Mutating an antibody against a Halomonas DUF1090 protein

The surface this antibody covers is largely helical, with charged, polar and hydrophobic side chains lying close together. It belongs to a DUF1090 domain-containing protein from Halomonas, and the sequence shown may be just one domain of it.

Target: MKRPGYLLPLCFCAAYASGALADDTNPLCSAREEEVLHELQSAEKYGNEHRIEGLQRALSNIRAHCTDESLIADAEEAVEESREEVRDRRQDLDEALREGDPDDIAEQREELQEAEDELHSDIQQLRALQGPR

Starting antibody Fv: VH: DVQLQESGPSLVKPSQTLSLTCSVTGDSITSSYWSWIRKFPGNRLEYMGFVSKSGSTYYNPSLKSRISITRDTSKNQYYLDLNSVTTEDTATYYCANNNLEYWGQGTLVTVSA VL: DIVLTQSPATLSVTPGNSVSLSCRASQSVAFLLHWYQQKSHESPRLLIKYTLIRESGIPSRFSGSGSGTDFTLSINSVETEDFGMYFCQQDIKNPFTFGGGTKLEIK

The two are predicted to dock like this:
Amino acid sequence: MKRPGYLLPLCFCAAYASGALADDTNPLCSAREEEVLHELQSAEKYGNEHRIEGLQRALSNIRAHCTDESLIADAEEAVEESREEVRDRRQDLDEALREGDPDDIAEQREELQEAEDELHSDIQQLRALQGPR
Amino acid sequence: DVQLQESGPSLVKPSQTLSLTCSVTGDSITSSYWSWIRKFPGNRLEYMGFVSKSGSTYYNPSLKSRISITRDTSKNQYYLDLNSVTTEDTATYYCANNNLEYWGQGTLVTVSA
Amino acid sequence: DIVLTQSPATLSVTPGNSVSLSCRASQSVAFLLHWYQQKSHESPRLLIKYTLIRESGIPSRFSGSGSGTDFTLSINSVETEDFGMYFCQQDIKNPFTFGGGTKLEIK
Repeated sequence: MKRPGYLLPLCFCAAYASGALADDTNPLCSAREEEVLHELQSAEKYGNEHRIEGLQRALSNIRAHCTDESLIADAEEAVEESREEVRDRRQDLDEALREGDPDDIAEQREELQEAEDELHSDIQQLRALQGPR
Repeated sequence: DVQLQESGPSLVKPSQTLSLTCSVTGDSITSSYWSWIRKFPGNRLEYMGFVSKSGSTYYNPSLKSRISITRDTSKNQYYLDLNSVTTEDTATYYCANNNLEYWGQGTLVTVSA
Repeated sequence: DIVLTQSPATLSVTPGNSVSLSCRASQSVAFLLHWYQQKSHESPRLLIKYTLIRESGIPSRFSGSGSGTDFTLSINSVETEDFGMYFCQQDIKNPFTFGGGTKLEIK
């Protein structure tokens, strides 16, 4: 990521491409870049200066640093973190059940449900990045 | 990589305490949950319990009054104690990490007079 | 406790053919259903986590599907090294529970 502020004209990299325009070594990153470009066009249309600046930095980071492997590794880490959160909230609920305070039990059930929902979302995101098989 | 290894006696007499050690390398024992699982003759697996990152424990209710899981963070080890064993506790005992992704090699413990 | 029922108990297959192993939960486990392989004299090996996600190093001929209460492990073009026991496991509720296993054997 490390060099977000400098923008070189894309024409220099096209001049040195060995004619391998069909060689997309990072198609997941390319899809992410297209999403950011679409959002940037929307932000520019409505003149949202802070959003424009944020999207330009995101685009620069994708172009400089994104690999499909890094996207998958980040998604794997998110799943592991949310899985650990589920275990923590499950332990809290088990403790609340042993103590028997109805308000605490209800609170811990709600927190466990939220952690489970986050884990489910993270699993789906990882699945989408790894493909169906 | 995380590696786990069980150690302890292979033979225990009925009514005694079964005590096992799990040695962990490649990760700190305080950074995760650590589990004990056993496999009975006939291929039935039973989750026994865990010690959490903070040192809190969970025990399967089927074992509640007989099981204790402890740890020694300076040795990077955690332990299983199962009290008052019977021949029905004969099984292969495994230690494993949080997601049951890494398992030790297993140790067969026979409970016999 | 959540009961996981695996079927069939034994599955005989000629190498090269494809198989499906079933795991049914007594109540919803959402996506928190995992599959293990265990060969003779070895520890269980995680194959598929969270119903769908292949563990690193697991061949692409293994895949998982399902949700809620009905789950399937599929093995396309079974190879001789695939023979052994297969277990499903849930971790939505303590205690974690395992299925009774399916033995995959050469026909």

All structures and binding effects here are computed rather than measured, and the predictions may be mistaken. Numbering runs sequentially along each chain. Antibody residues are marked heavy-chain or light-chain, and the residues they contact are the target's. Each design is made from, and compared with, the baseline: the best design so far, initially the starting Fv.

1. What does heavy-chain K53Y do in CDR-H2? Predicted affinity is lower. The lysine forms salt bridges with target E84 and D88, while the mutant cannot be placed on the target with confidence. Tyrosine has no positive charge to offer these acids, which probably accounts for the loss.

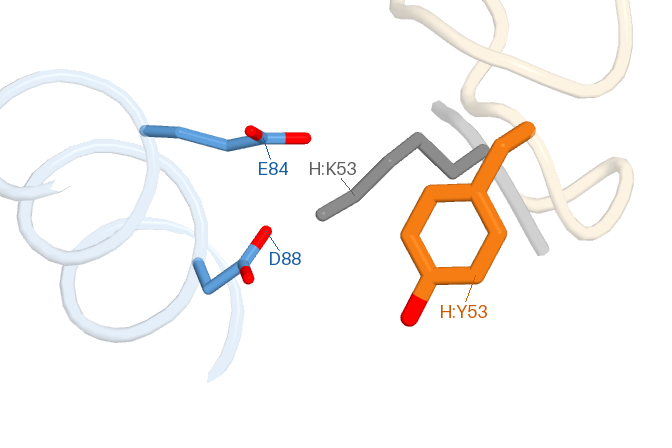
Heavy-chain K53Y overlaid on the baseline pose near target E84 and D88, with the old side chain gray, the new one orange and target residues blue. These views use one predicted model apiece and draw its polar contacts as dashes; the discussion ignores those that don't recur across predictions.

2. How does light-chain D91Q fare in CDR-L3? It is disfavored by the calculation. The aspartate makes a salt bridge with R83 and a backbone hydrogen bond to R90. No reliable pose emerges for glutamine, which is longer and neutral and so is likely a poorer partner for R83.

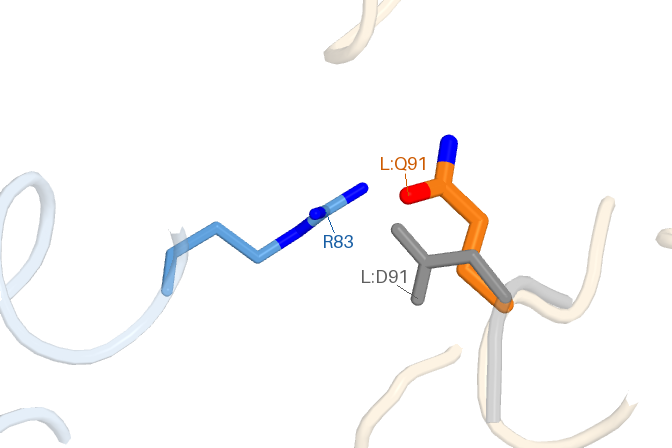
Light-chain D91Q overlaid on the baseline pose, with target R83.

3. What follows from light-chain I53Q in CDR-L2? The design ranks lower. The isoleucine rests against L126 and R127, and the mutant's position is uncertain. Leucine and the carbon stem of arginine both offer nonpolar surface, which a polar amide may cover less well.

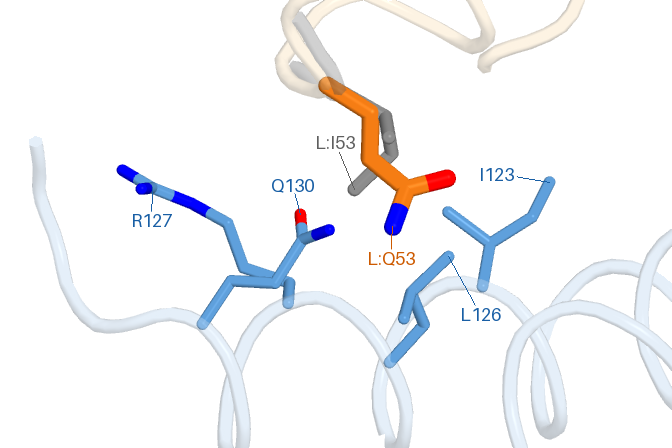
Light-chain I53Q overlaid on the baseline pose, with target I123, L126, R127 and Q130.

4. What is the effect of light-chain F96W in CDR-L3? This design is predicted to bind worse. The phenylalanine lies against R87. Tryptophan is also aromatic, but its larger ring system may not fit the same space, although without a dependable pose no clash can be confirmed.

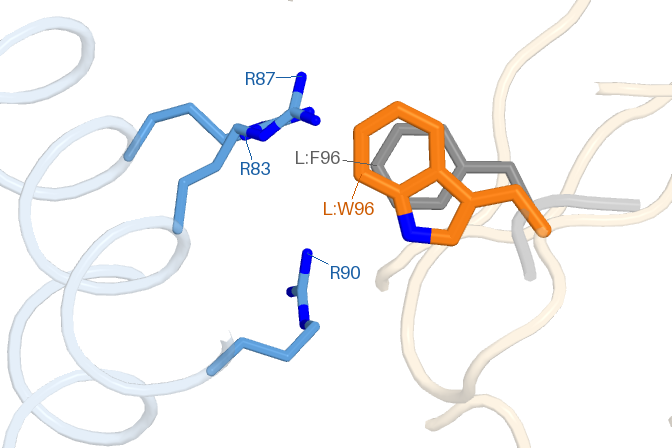
Light-chain F96W overlaid on the baseline pose, with target R83, R87 and R90.

5. How does light-chain I53R compare with the baseline? It ranks lower, and its binding geometry is unresolved. Arginine replaces a compact hydrophobic group on L126 and R127 and could be repelled by the latter. Since neutral glutamine is also disfavored, lost nonpolar packing is the more economical explanation.

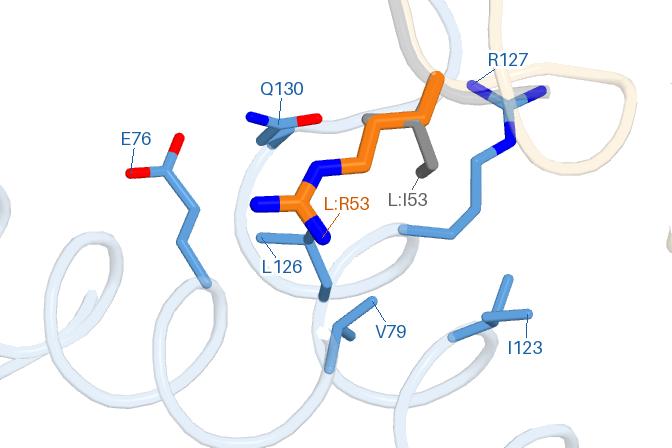
Light-chain I53R overlaid on the baseline pose, with target residues including L126 and R127.

6. What happens with heavy-chain Y33F in CDR-H1? The calculation disfavors it and gives no trustworthy pose. The tyrosine leans on R87 and hydrogen-bonds to D88. Phenylalanine keeps the ring and removes only the hydroxyl, suggesting that the bond to D88 matters.

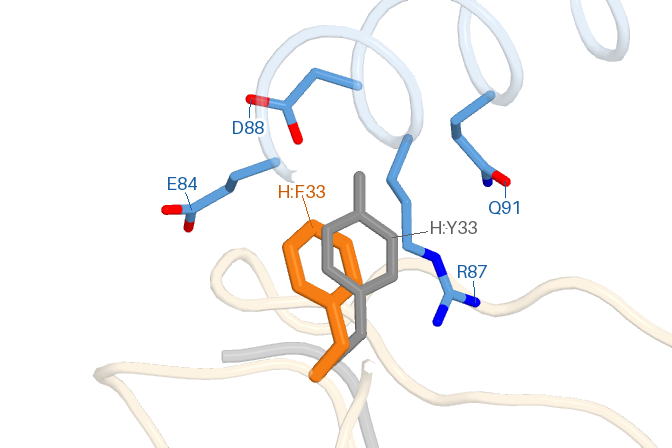
Heavy-chain Y33F overlaid on the baseline pose, with target E84, R87, D88 and Q91.

7. Where does light-chain L52E, in CDR-L2, rank? It ranks lower. The leucine packs against R127. Glutamate could in principle pair with that arginine, but the modelled complex is too uncertain to show such a pair. This position may depend more on nonpolar contact than on opposite charge.

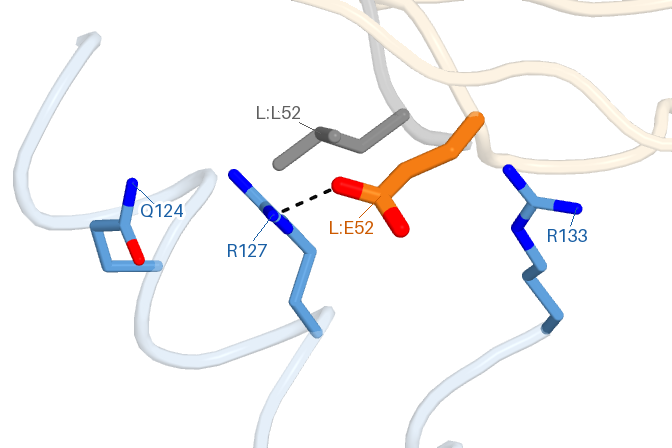
Light-chain L52E, with target Q124, R127 and R133.

8. What does light-chain D91S do? Predicted affinity is lower, and the mutant has no well-defined placement. Serine cannot reproduce the aspartate's salt bridge with R83. A shorter and a longer neutral residue are now both disfavored, which points to the negative charge as the feature that counts.

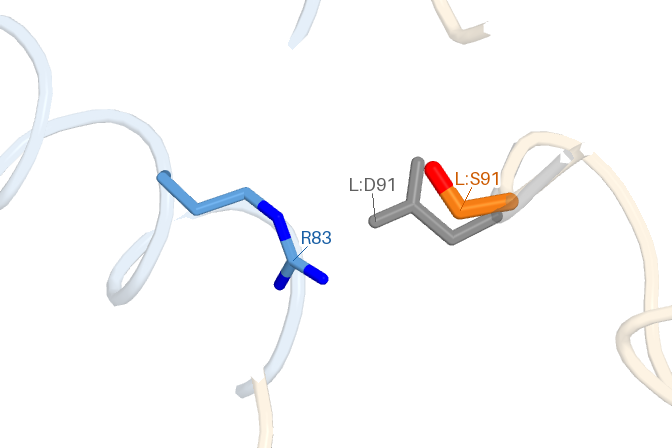
Light-chain D91S overlaid on the baseline pose, with target R83.

9. How does light-chain I53T fare? It is predicted to bind worse, with its contacts left undetermined. Threonine branches like isoleucine but is smaller and carries a hydroxyl. Every polar replacement tried here ranks lower, so L126 and R127 appear to prefer a hydrophobic partner.

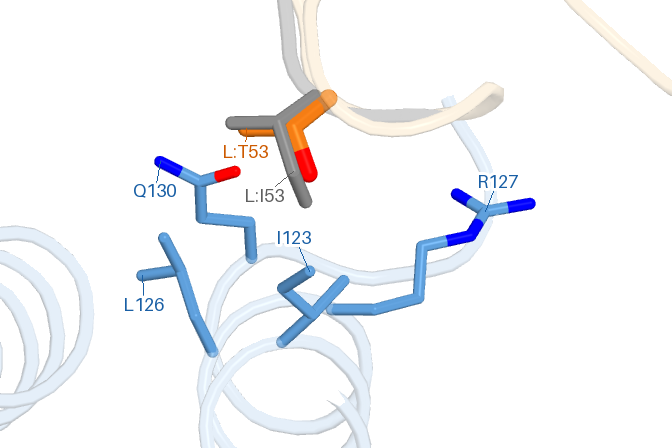
Light-chain I53T overlaid on the baseline pose, with target I123, L126, R127 and Q130.

10. What comes of light-chain L32R in CDR-L1? The mutation is disfavored by the calculation. The leucine contacts L119, whereas the arginine design yields no convincing pose. A polar, charged group is plausibly a poor match for that hydrophobic spot, and target R83 and R90 nearby may add repulsion.

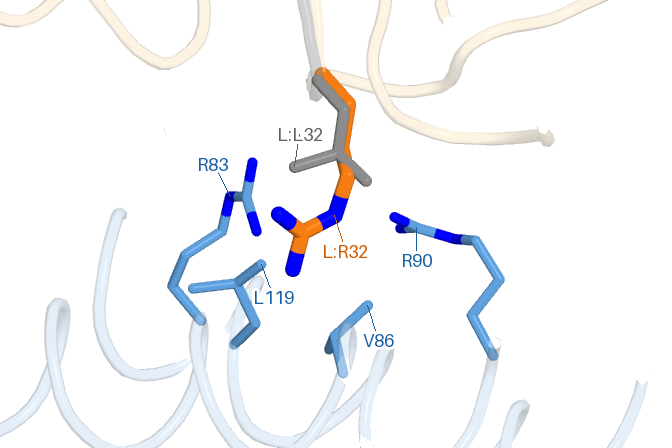
Light-chain L32R overlaid on the baseline pose, with target R83, V86, R90 and L119.

11. What is the effect of heavy-chain N98D in CDR-H3? Predicted affinity is much higher, and this design becomes the baseline. The asparagine packs against R87 and hydrogen-bonds to it through both side chain and backbone. Aspartate keeps the packing, forms salt bridges with R83 and R87, and makes its backbone hydrogen bond to R83 instead. Neighboring heavy-chain N99 loses its hydrogen bond to R83. The gain most likely comes from placing a negative charge by these arginines with almost no change in size.

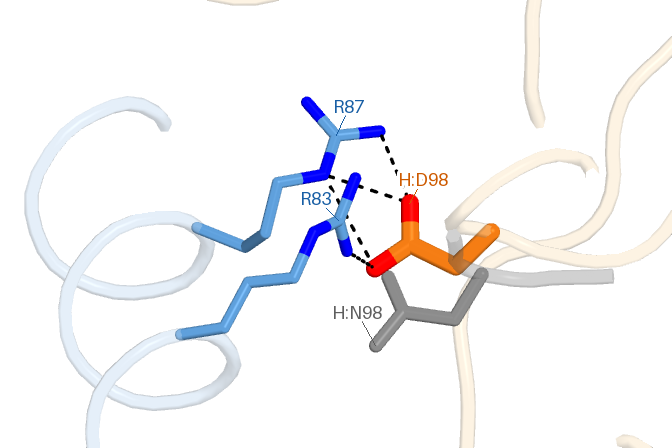
Heavy-chain N98D, with target R83 and R87.

12. How does light-chain I92K, in CDR-L3, compare? It is favored by the calculation and joins heavy-chain N98D in the baseline. The isoleucine's only contact is a backbone hydrogen bond to R90. Lysine retains this and adds a salt bridge with E116. These charged surroundings may suit a polar residue better than a hydrophobic one, though this comparison cannot separate gaining the bridge from removing isoleucine.

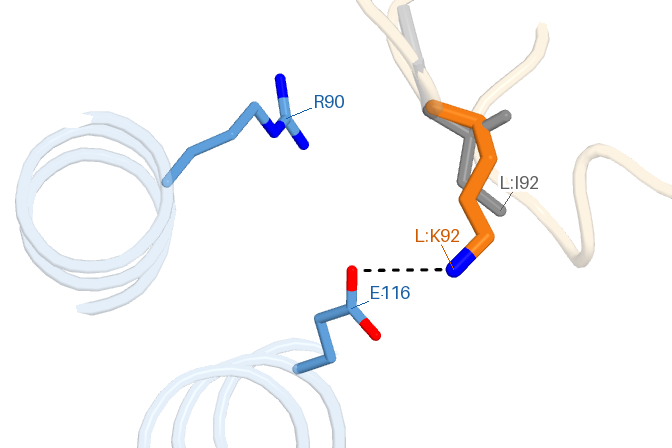
Light-chain I92K, with target R90 and E116.

13. What does light-chain K93S do, one position along? The ranking is essentially unchanged, and the baseline keeps its lysine. Neither residue makes a lasting contact with the target, so there seems to be little to gain or lose.

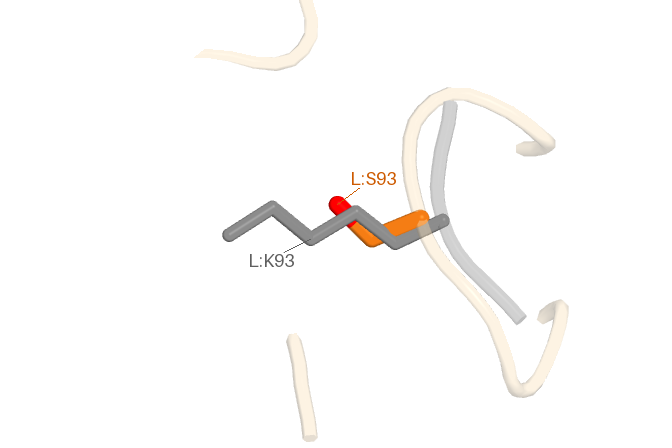
Light-chain K93S, with no target residue close enough to be drawn.

14. What happens with light-chain L32N? This design is predicted to bind worse. In the current baseline the leucine only grazes L119, and asparagine instead brushes R90. Light-chain Y50 gains contact with L119, but R83 loses its salt bridge with light-chain D91 and its hydrogen bond to the backbone of heavy-chain D98. With arginine also disfavored here, leucine may help hold the surrounding interface in place despite its slight direct contact.

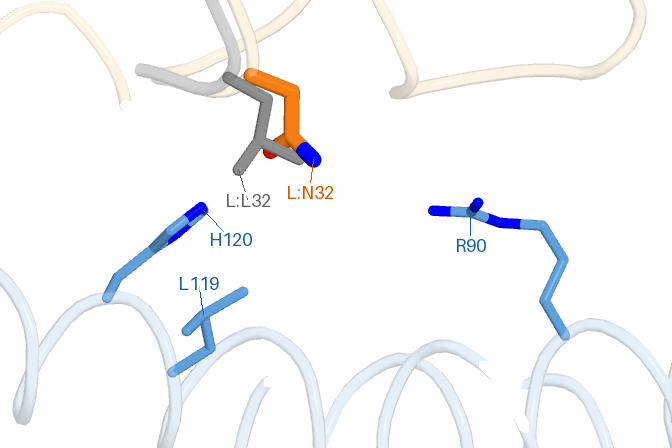
Light-chain L32N, with target R90, L119 and H120.

15. Where does light-chain K92T rank? It is about level with the baseline, so lysine stays. Threonine keeps the backbone hydrogen bond to R90 and gives up the salt bridge with E116. That bridge therefore looks dispensable, and the earlier gain may owe more to replacing isoleucine with something polar.

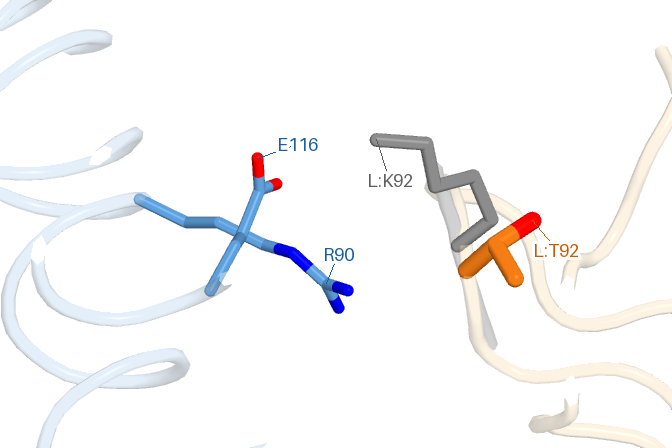
Light-chain K92T, with target R90 and E116.

16. What follows from light-chain F31L in CDR-L1? The design ranks higher and becomes the baseline. The phenylalanine lies against L119, H120 and I123. Leucine keeps H120 and I123 but trades L119 for Q124. A smaller, more flexible hydrophobic side chain may fit this stretch of helix better, though the contacts alone do not settle why.

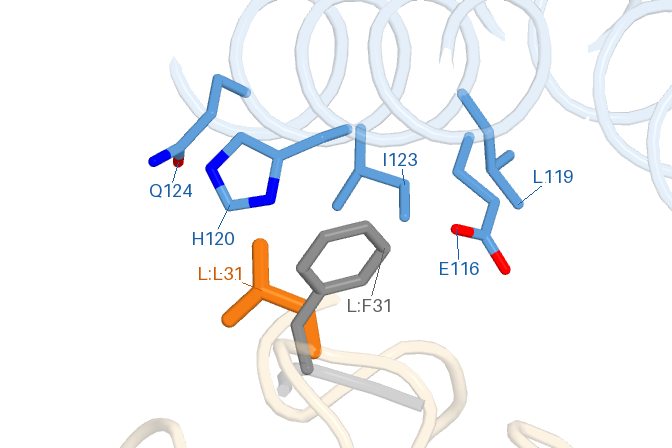
Light-chain F31L, with target E116, L119, H120, I123 and Q124.

The best design overall combines heavy-chain N98D with light-chain F31L/I92K. It ranks far higher than the starting Fv, and its interface is predicted with confidence.

Final antibody Fv: VH: DVQLQESGPSLVKPSQTLSLTCSVTGDSITSSYWSWIRKFPGNRLEYMGFVSKSGSTYYNPSLKSRISITRDTSKNQYYLDLNSVTTEDTATYYCANDNLEYWGQGTLVTVSA VL: DIVLTQSPATLSVTPGNSVSLSCRASQSVALLLHWYQQKSHESPRLLIKYTLIRESGIPSRFSGSGSGTDFTLSINSVETEDFGMYFCQQDKKNPFTFGGGTKLEIK

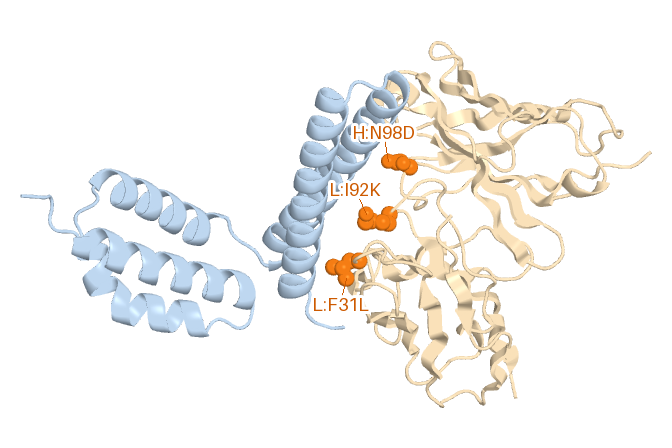
The final complex, with the target pale blue, the antibody pale orange and the side chains that differ from the start as orange spheres.

Against this target, the predictions favor acidic side chains facing R83 and R87. Heavy-chain D98 pairs with both and brings the largest predicted gain, while light-chain D91 pairs with R83. Around them, the calculation prefers phenylalanine to tryptophan at light-chain 96, against R87, and supports keeping heavy-chain K53 and the hydroxyl of heavy-chain Y33 as partners for D88.

Along the target helix from L119 to R127, the predictions favor medium-sized hydrophobic residues: light-chain L31, L32, L52 and I53. Light-chain 92 bonds to R90 through its backbone and does about equally well with lysine or threonine, and light-chain 93 is indifferent between lysine and serine. Other modelled contacts go untested by mutation, including light-chain Y50 with V79, R83 and I123, light-chain R54 with R133, and heavy-chain F50, S56 and N99 with Q91 or R83.

The changes to avoid, by these predictions, are removing the charge at light-chain 91 or heavy-chain 53, removing the hydroxyl at heavy-chain 33, enlarging the ring at light-chain 96, and putting polar or charged residues at light-chain 32, 52 or 53.